# A helical minibinder against a Clonostachys carboxymuconolactone decarboxylase-like protein

This site asks a binder to do two kinds of chemistry at once. Its helices expose leucines and alanines that invite nonpolar packing, but among them lie arginines and carboxylates, which are costly to take out of water without a partner. The target is a carboxymuconolactone decarboxylase-like domain-containing protein from Clonostachys, and the binder has 70 residues.

Target sequence: MSDDKLTTGARLALEFFGAEPLQKIGADARDDLPNSIGREYIAEVCFSSYDRPGLEFRERLMINIAMLVALNRAPELRLHIWAGLKNGLTEEQICEIIRHTMIYCGVPAGRDALRIASDIFHERKQAAEKSSGKERL

Starting binder: DFTEEEQKLIEEAVEVAKSKKASSKELRKIFDKAIKKIRKQYKSTKKAFELAARIGRAYEEVLEERKKEQ

In silico complex, binder last:
């Protein structure tokens, strides 16, 4: 039952990215025209399409990461690498995807993407250490 | 922010979902019904994303409760 593409897409974006990125798009962002256009297209155009059968989130993430390396869209690539880890891609698999794109997209784009992946892996490790509680009282 | 009426609709969906032991498909249907009722009251894209986040948390809560009962 998905005759409201905006809400359906927003729910799929939550499932795909998790609560923190969705919070930034929703509650934390201004209620103005630029942000409204962004939310509309993220939900109604992009993520409502994820409701289609045939590819799971994990498979879509492999495709997305490869395309974002080629398009050199660093802010979006960061989001999709993080989402990849959330949705079951390993660090090794993410690196292998980027390595594969270098064959077609060139070493400079791939090197930039590897730096972004390295930053994300480090950030995730630091976040996990804080939430474990073993190193805090 | 959600009105008292909207919060009541969300809470009723949670109670139905818990009491029925609904399948995953039925859970989505239950929450989609609540979304449709609340959504009719506004068109803001910001509110739509806030609603999706609120419903997502409710959905996860029901799923976690089921894991503990198994």
């Amino acid at each position: 039952m998905s005759d409201d593409k905006l809400t359906t897409g927003a729910r799929l974006a939550l499932e795909f990215f998790g609560a923190e990125p969705l919070q930034k798009i929703g509650a934390d962002a201004r209620d103005d025209l630029p942000n409204s256009i962004g939310r509309e297209y993220i939900a109604e155009v992009c993520f409502s399409s994820y409701d289609r059968p045939g590819l799971e989130f994990r498979e879509r993430l492999m495709i997305n990461i490869a395309m974002l390396v080629a398009l050199n869209r660093a802010p979006e690539l960061r989001l999709h690498i993080w989402a990849g880890l959330k949705n079951g891609l390993t660090e090794e698999q993410i690196c292998e995807i980027i390595r594969h794109t270098m064959i077609y997209c060139g070493v400079p784009a791939g090197r930039d993407a590897l730096r972004i992946a390295s930053d994300i892996f480090h950030e995730r490790k630091q976040a996990a250490e804080k939430s474990s509680g073993k190193e805090r009282l | 922010d959600f009105t008292e009426e909207e919060q009541k609709l969300i809470e009723e969906a949670v109670e139905v979902a818990k009491s029925k032991k609904a399948s995953s498909k039925e859970l989505r249907k239950i929450f989609d019904k609540a979304i449709k009722k609340i959504r009719k009251q506004y068109k803001s894209t910001k509110k739509a994303f806030e609603l999706a986040a609120r419903i997502g948390r409710a959905y996860e809560e029901v799923l976690e409760e089921r894991k503990k009962e198994q």

Every structure here, and every gain, loss or tie, is a computed estimate rather than a measurement. Each mutant is compared with the parent, meaning the best design up to that point.

The binder starts with two helices on the site. Helix 2 carries R28, D32, I35 and R39 along the target's stretch from D4 to E15. Helix 3, from T45 to A53, reaches across to the target's L22, the loop that follows it, and the helix bearing S36 to A43.

## The face of helix 3

With F49->L in the binder, predicted affinity falls. The parent's phenylalanine lies among the target's L22, I25, R39, I42 and A43, whereas the leucine mutant has no reliable placement on the target. Leucine is still hydrophobic, but may be too small to span this patch.

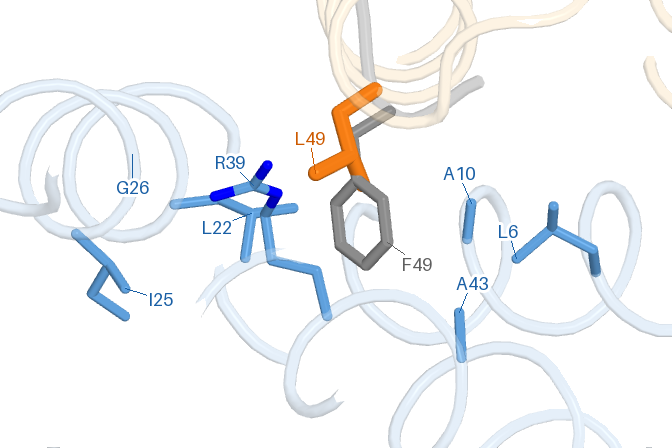
The binder's F49->L near target L22, I25, R39 and A43, with the old side chain gray, the new one orange and target residues blue. Here and below, any dashes link polar atoms that lie close in one sampled model; the description keeps to bonds found in a majority of the models.

The K46->W mutant is thought to be less able to bind. The lysine rests against the target's G26, D31 and R39 and hydrogen bonds to the backbone of A27 and A29. With tryptophan, the model finds no convincing complex. A rigid indole is probably a poor substitute for a flexible amine that can reach loop carbonyls.

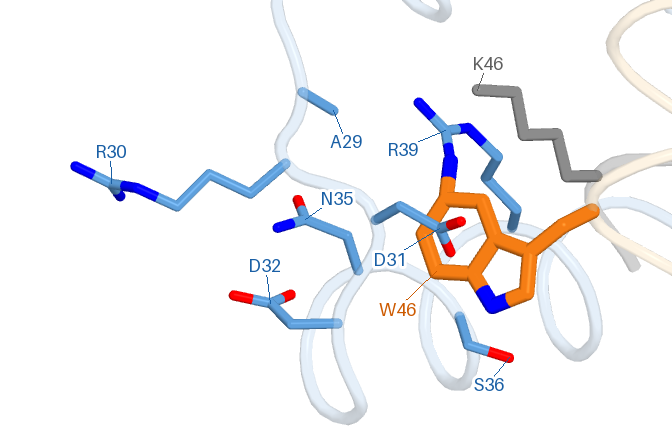
K46->W beside target A29, R30, D31 and R39.

The predicted effect of F49->G on affinity is detrimental. Glycine removes the whole side chain that touched target L22, I42 and their neighbours, and the binding mode becomes uncertain. It may also loosen the helix itself.

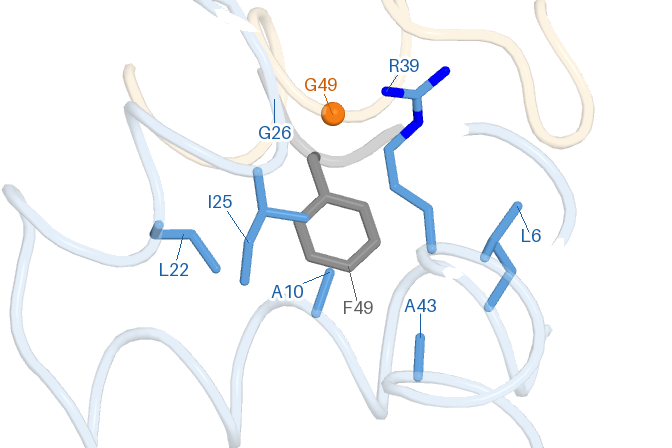
F49->G laid onto the parent's pose, with target L22, I25, R39 and A43.

Given K46->Y, the mutant is expected to fall short of the parent. No dependable pose emerges to replace the lysine's hold on the target loop. Tyrosine can donate a hydrogen bond, but it apparently cannot stand in for lysine's charge and flexibility.

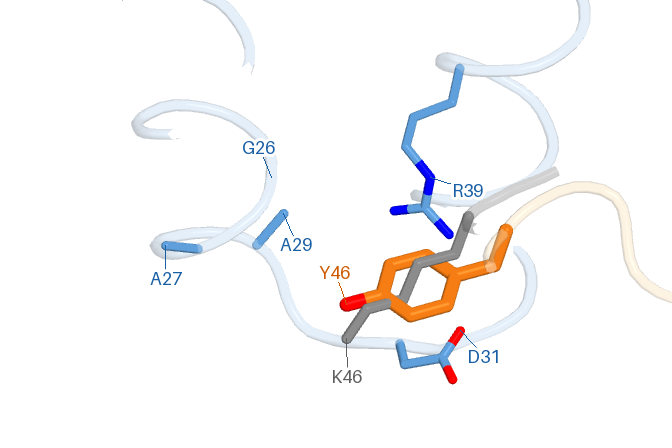
K46->Y beside target G26, A27, A29 and D31.

When A53->V is introduced, predicted affinity rises sharply. Alanine touches only target L22, while valine also reaches A19 and Q23, suggesting that there was room to fill. The binder shifts too: its D32 and K36 settle against target T7 and its S44 backbone hydrogen bonds to target S36, while its T45 gives up some contacts. The gain may therefore owe something to the new seating. This mutant becomes the parent.

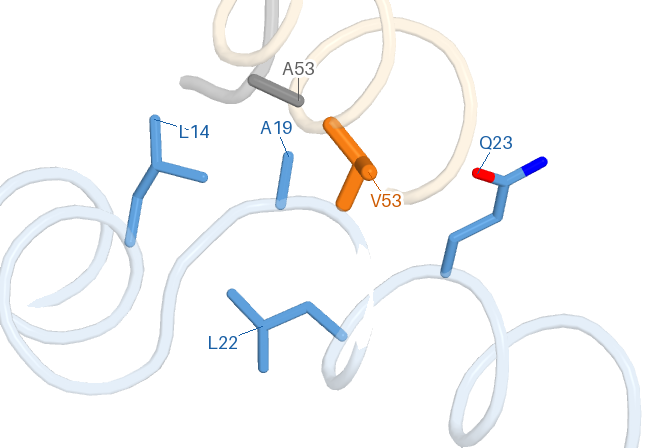
A53->V among target L14, A19, L22 and Q23.

## Helix 2 and the target's N-terminal segment

The K36->F mutant is predicted to bind less well. The lysine lies against target D4 and T7, but the ring leaves both for M1. The pose moves, separating binder F31 from target L14 and breaking the backbone hydrogen bonds of binder S44. Losing a positive charge beside an aspartate is a plausible cause.

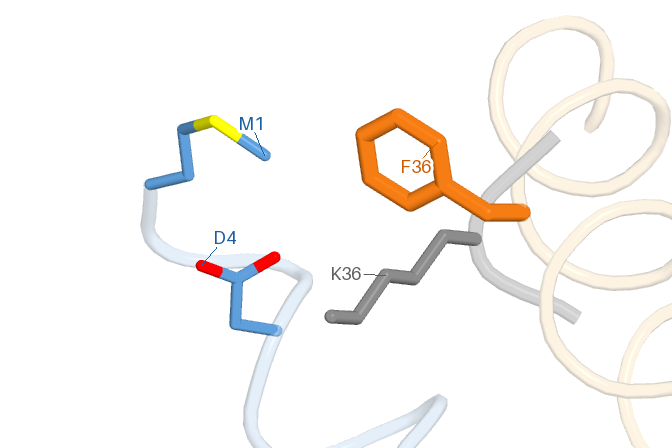
K36->F with the parent laid onto the new pose, near target M1 and D4.

From the binder's D32->E, no effect on affinity is expected. Glutamate keeps both the salt bridge to target R11 and the packing on T7 and R11. Binder I35 picks up contact with target A10 and R11, to no evident benefit. The site seems to accept either length of acid, and the parent keeps its aspartate.

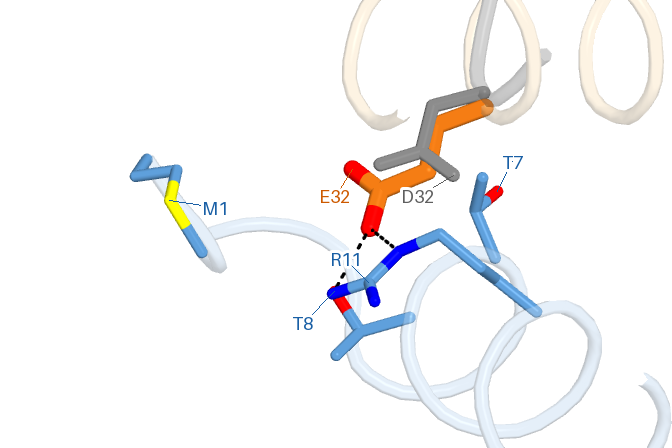
The binder's D32->E near target T7, T8 and R11.

With D32->Q, the binder is expected to trail the parent. Glutamine still touches target R11, but the salt bridge and the T7 contact are gone, and in the shifted pose binder R28 and F31 also come away from R11. Since the similarly sized glutamate is tolerated, the missing charge is the likely explanation.

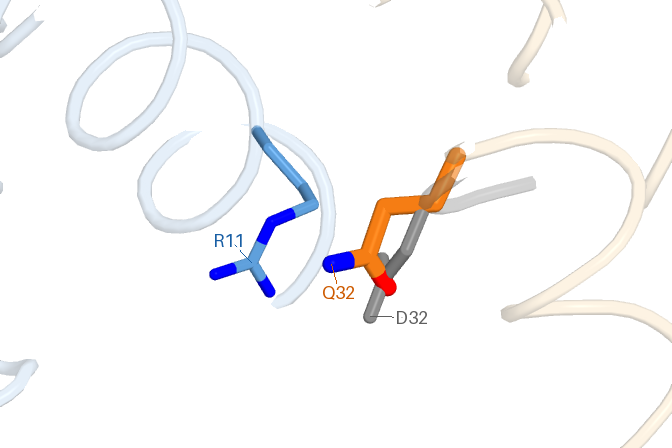
The binder's D32->Q beside target R11, with the parent laid onto the new pose.

The binder is next modified by K36->R, and its predicted affinity rises. Where lysine only packs against target D4, arginine forms a salt bridge with it and still touches T7. The longer side chain and broad guanidinium presumably meet the carboxylate more easily. R36 joins V53 in the parent.

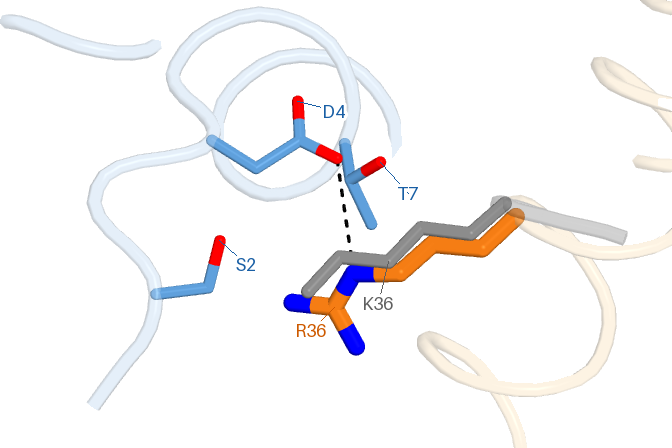
K36->R near target S2, D4 and T7.

The F31->V change is thought to leave the binder less able to hold the target. Phenylalanine covers target R11 and L14, but valine reaches only R11. New contacts from binder I35 to target A10 and R11 apparently do not make up for uncovering the leucine.

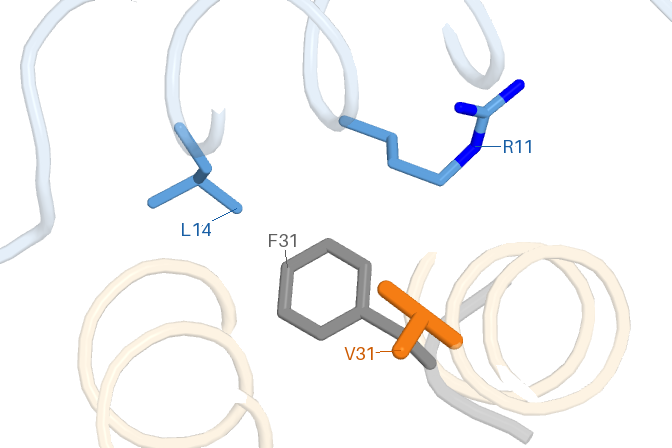
F31->V beside target R11 and L14.

## Helix 3 at the target's loop and adjoining helices

The computed effect of T45->W is unfavorable. Threonine hydrogen bonds to target S36 and R39 and packs against E40. Tryptophan spreads over A29, D31, N35, S36 and R39 and bonds to the backbone of R30, but forfeits the original hydrogen bonds. Broader contact seems a poor trade for a compact polar fit.

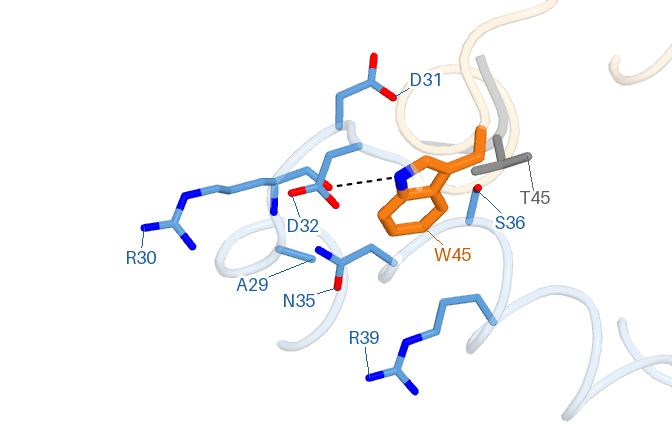
T45->W among target A29, R30, D31, N35, S36 and R39.

Given K46->D, the mutant is expected to fall far below the parent. Here the lysine hydrogen bonds to the backbone of target G26 and A29, and with aspartate no trustworthy pose remains. A short acid cannot donate to those carbonyls and may be repelled by target D31. Together with the aromatic mutants, this points to a need for a long, positive donor.

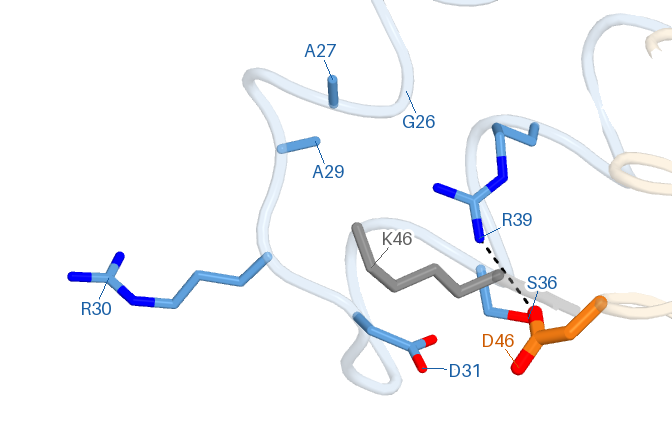
K46->D near target G26, A29, D31 and R39.

With F49->M, predicted affinity drops steeply. Methionine touches target L22, G26 and R39 just as phenylalanine does, so the contacts alone do not explain the loss. Taken with leucine and glycine, it suggests that the breadth and rigidity of the ring matter.

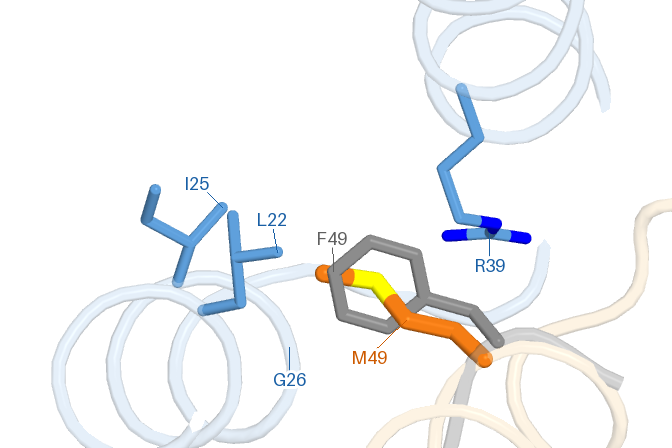
F49->M among target L22, I25, G26 and R39.

## Helix 2 around the target's T7 and R11

The binder's D32->L is thought to leave it much less able to bind. Leucine keeps the contact with target T7 but abandons R11, and as the pose shifts, binder V53 loses target A19. As with glutamine, the likely cost is the salt bridge, and leucine offers the arginine no polar group at all.

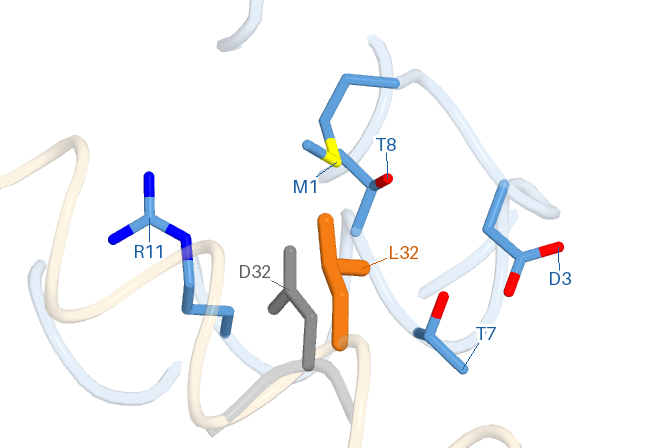
The binder's D32->L near target T7, T8 and R11.

The predicted effect of R28->Y is strongly detrimental. The binder's arginine sits close to the like-charged target R11, but also forms a salt bridge with E15. Tyrosine keeps only the packing on R11, and binder R36 loses its bridge to target D4 as well. The lost attractions appear to outweigh any relief from repulsion.

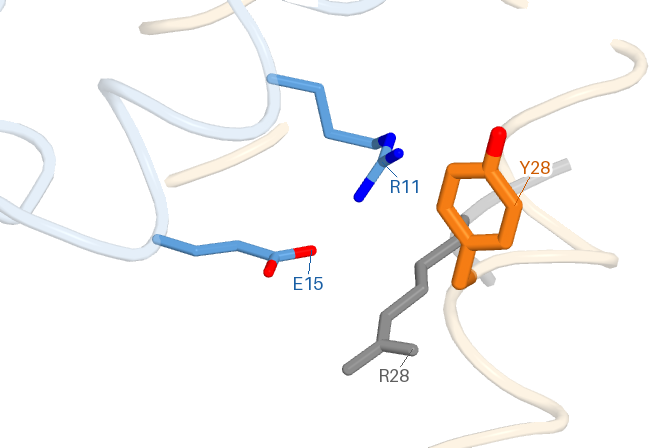
R28->Y beside target R11 and E15.

Carrying I35->M, the mutant is expected to lag far behind the parent. Both side chains pack on target T7, and the only contact lost is between binder R36 and that same threonine. This hardly accounts for so large a drop, though methionine's flexibility may contribute.

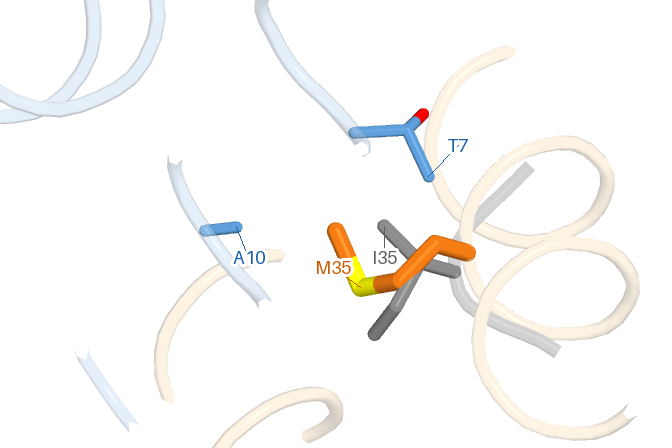
I35->M near target T7 and A10.

When the change is I35->F, predicted affinity rises. The ring keeps target T7 and extends to R11, where an aromatic face could lie against the arginine. Binder R28 moves away from R11 and packs on E15, and binder R36 gains a salt bridge to target D3, although binder D32 leaves T7. Set against methionine, this suggests that a broad, rigid surface helps. F35 is carried into the parent.

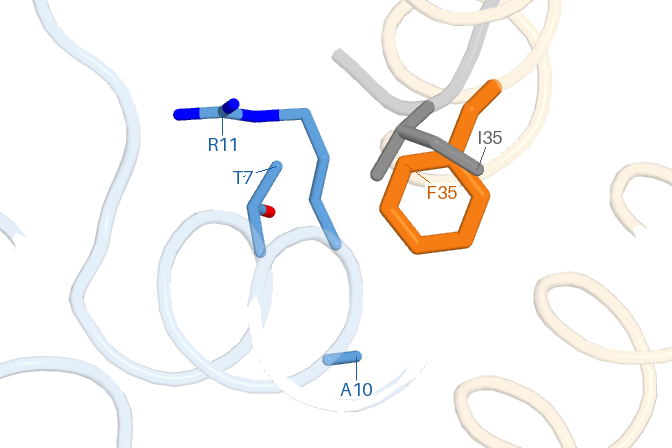
I35->F with the parent laid onto the new pose, near target T7, A10 and R11.

## The margin of helix 3

The K47->L mutant is predicted to be less able to bind. Neither side chain makes a lasting contact with the target, yet the pose shifts: binder R28 returns toward target R11, and binder R36 loses target D3. The effect is presumably indirect, and the contacts do not reveal its cause. The parent keeps K47.

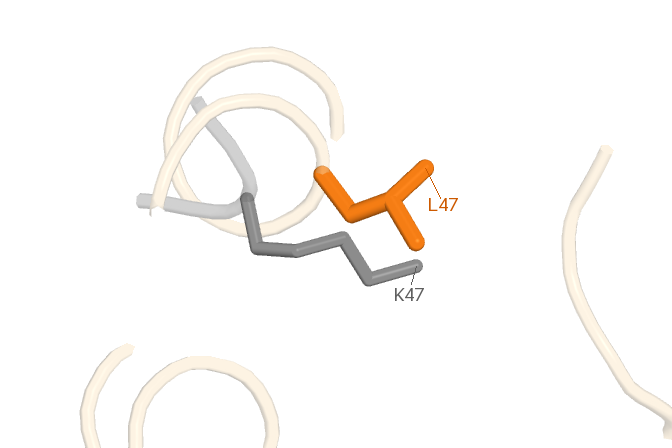
K47->L, with no target residue close enough to be drawn.

## The assembled interface

The best design combines A53->V, K36->R and I35->F. It is predicted to bind far better than the starting binder, with a confidently modelled interface.

Final binder: DFTEEEQKLIEEAVEVAKSKKASSKELRKIFDKAFRKIRKQYKSTKKAFELAVRIGRAYEEVLEERKKEQ

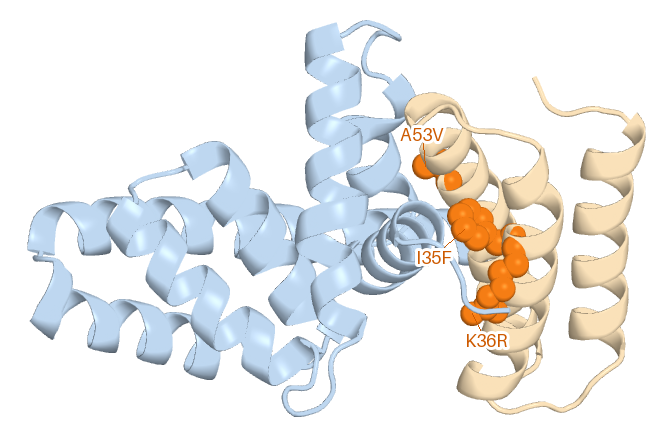
The whole final complex, with the target pale blue, the binder pale orange and the side chains that differ from the start as orange spheres.

On helix 3, the predictions favor a phenylalanine at binder position 49, set among target L22, I42 and A43, and a valine at 53 against L22 and Q23. Beside them, they favor a small polar threonine at 45 bonding to target R39, and a lysine at 46 reaching the loop backbone at A27 and A29.

On helix 2, they favor phenylalanines at 31 and 35, an acid of either length at 32 for target R11, and arginines at 28 and 36, facing target E15 and the D3 and D4 pair. The binder's R39 bridges to target D4, its R57 bridges to E20, and its E60 bonds to the backbone of A19, though none of these three is varied here.

The predictions discourage replacing the binder's paired charges with neutral groups, putting bulky rings at 45 or 46, putting an acid at 46, and using methionine at 35 or 49. Even binder K47, which has no steady contact with the target, fares better as lysine than as leucine.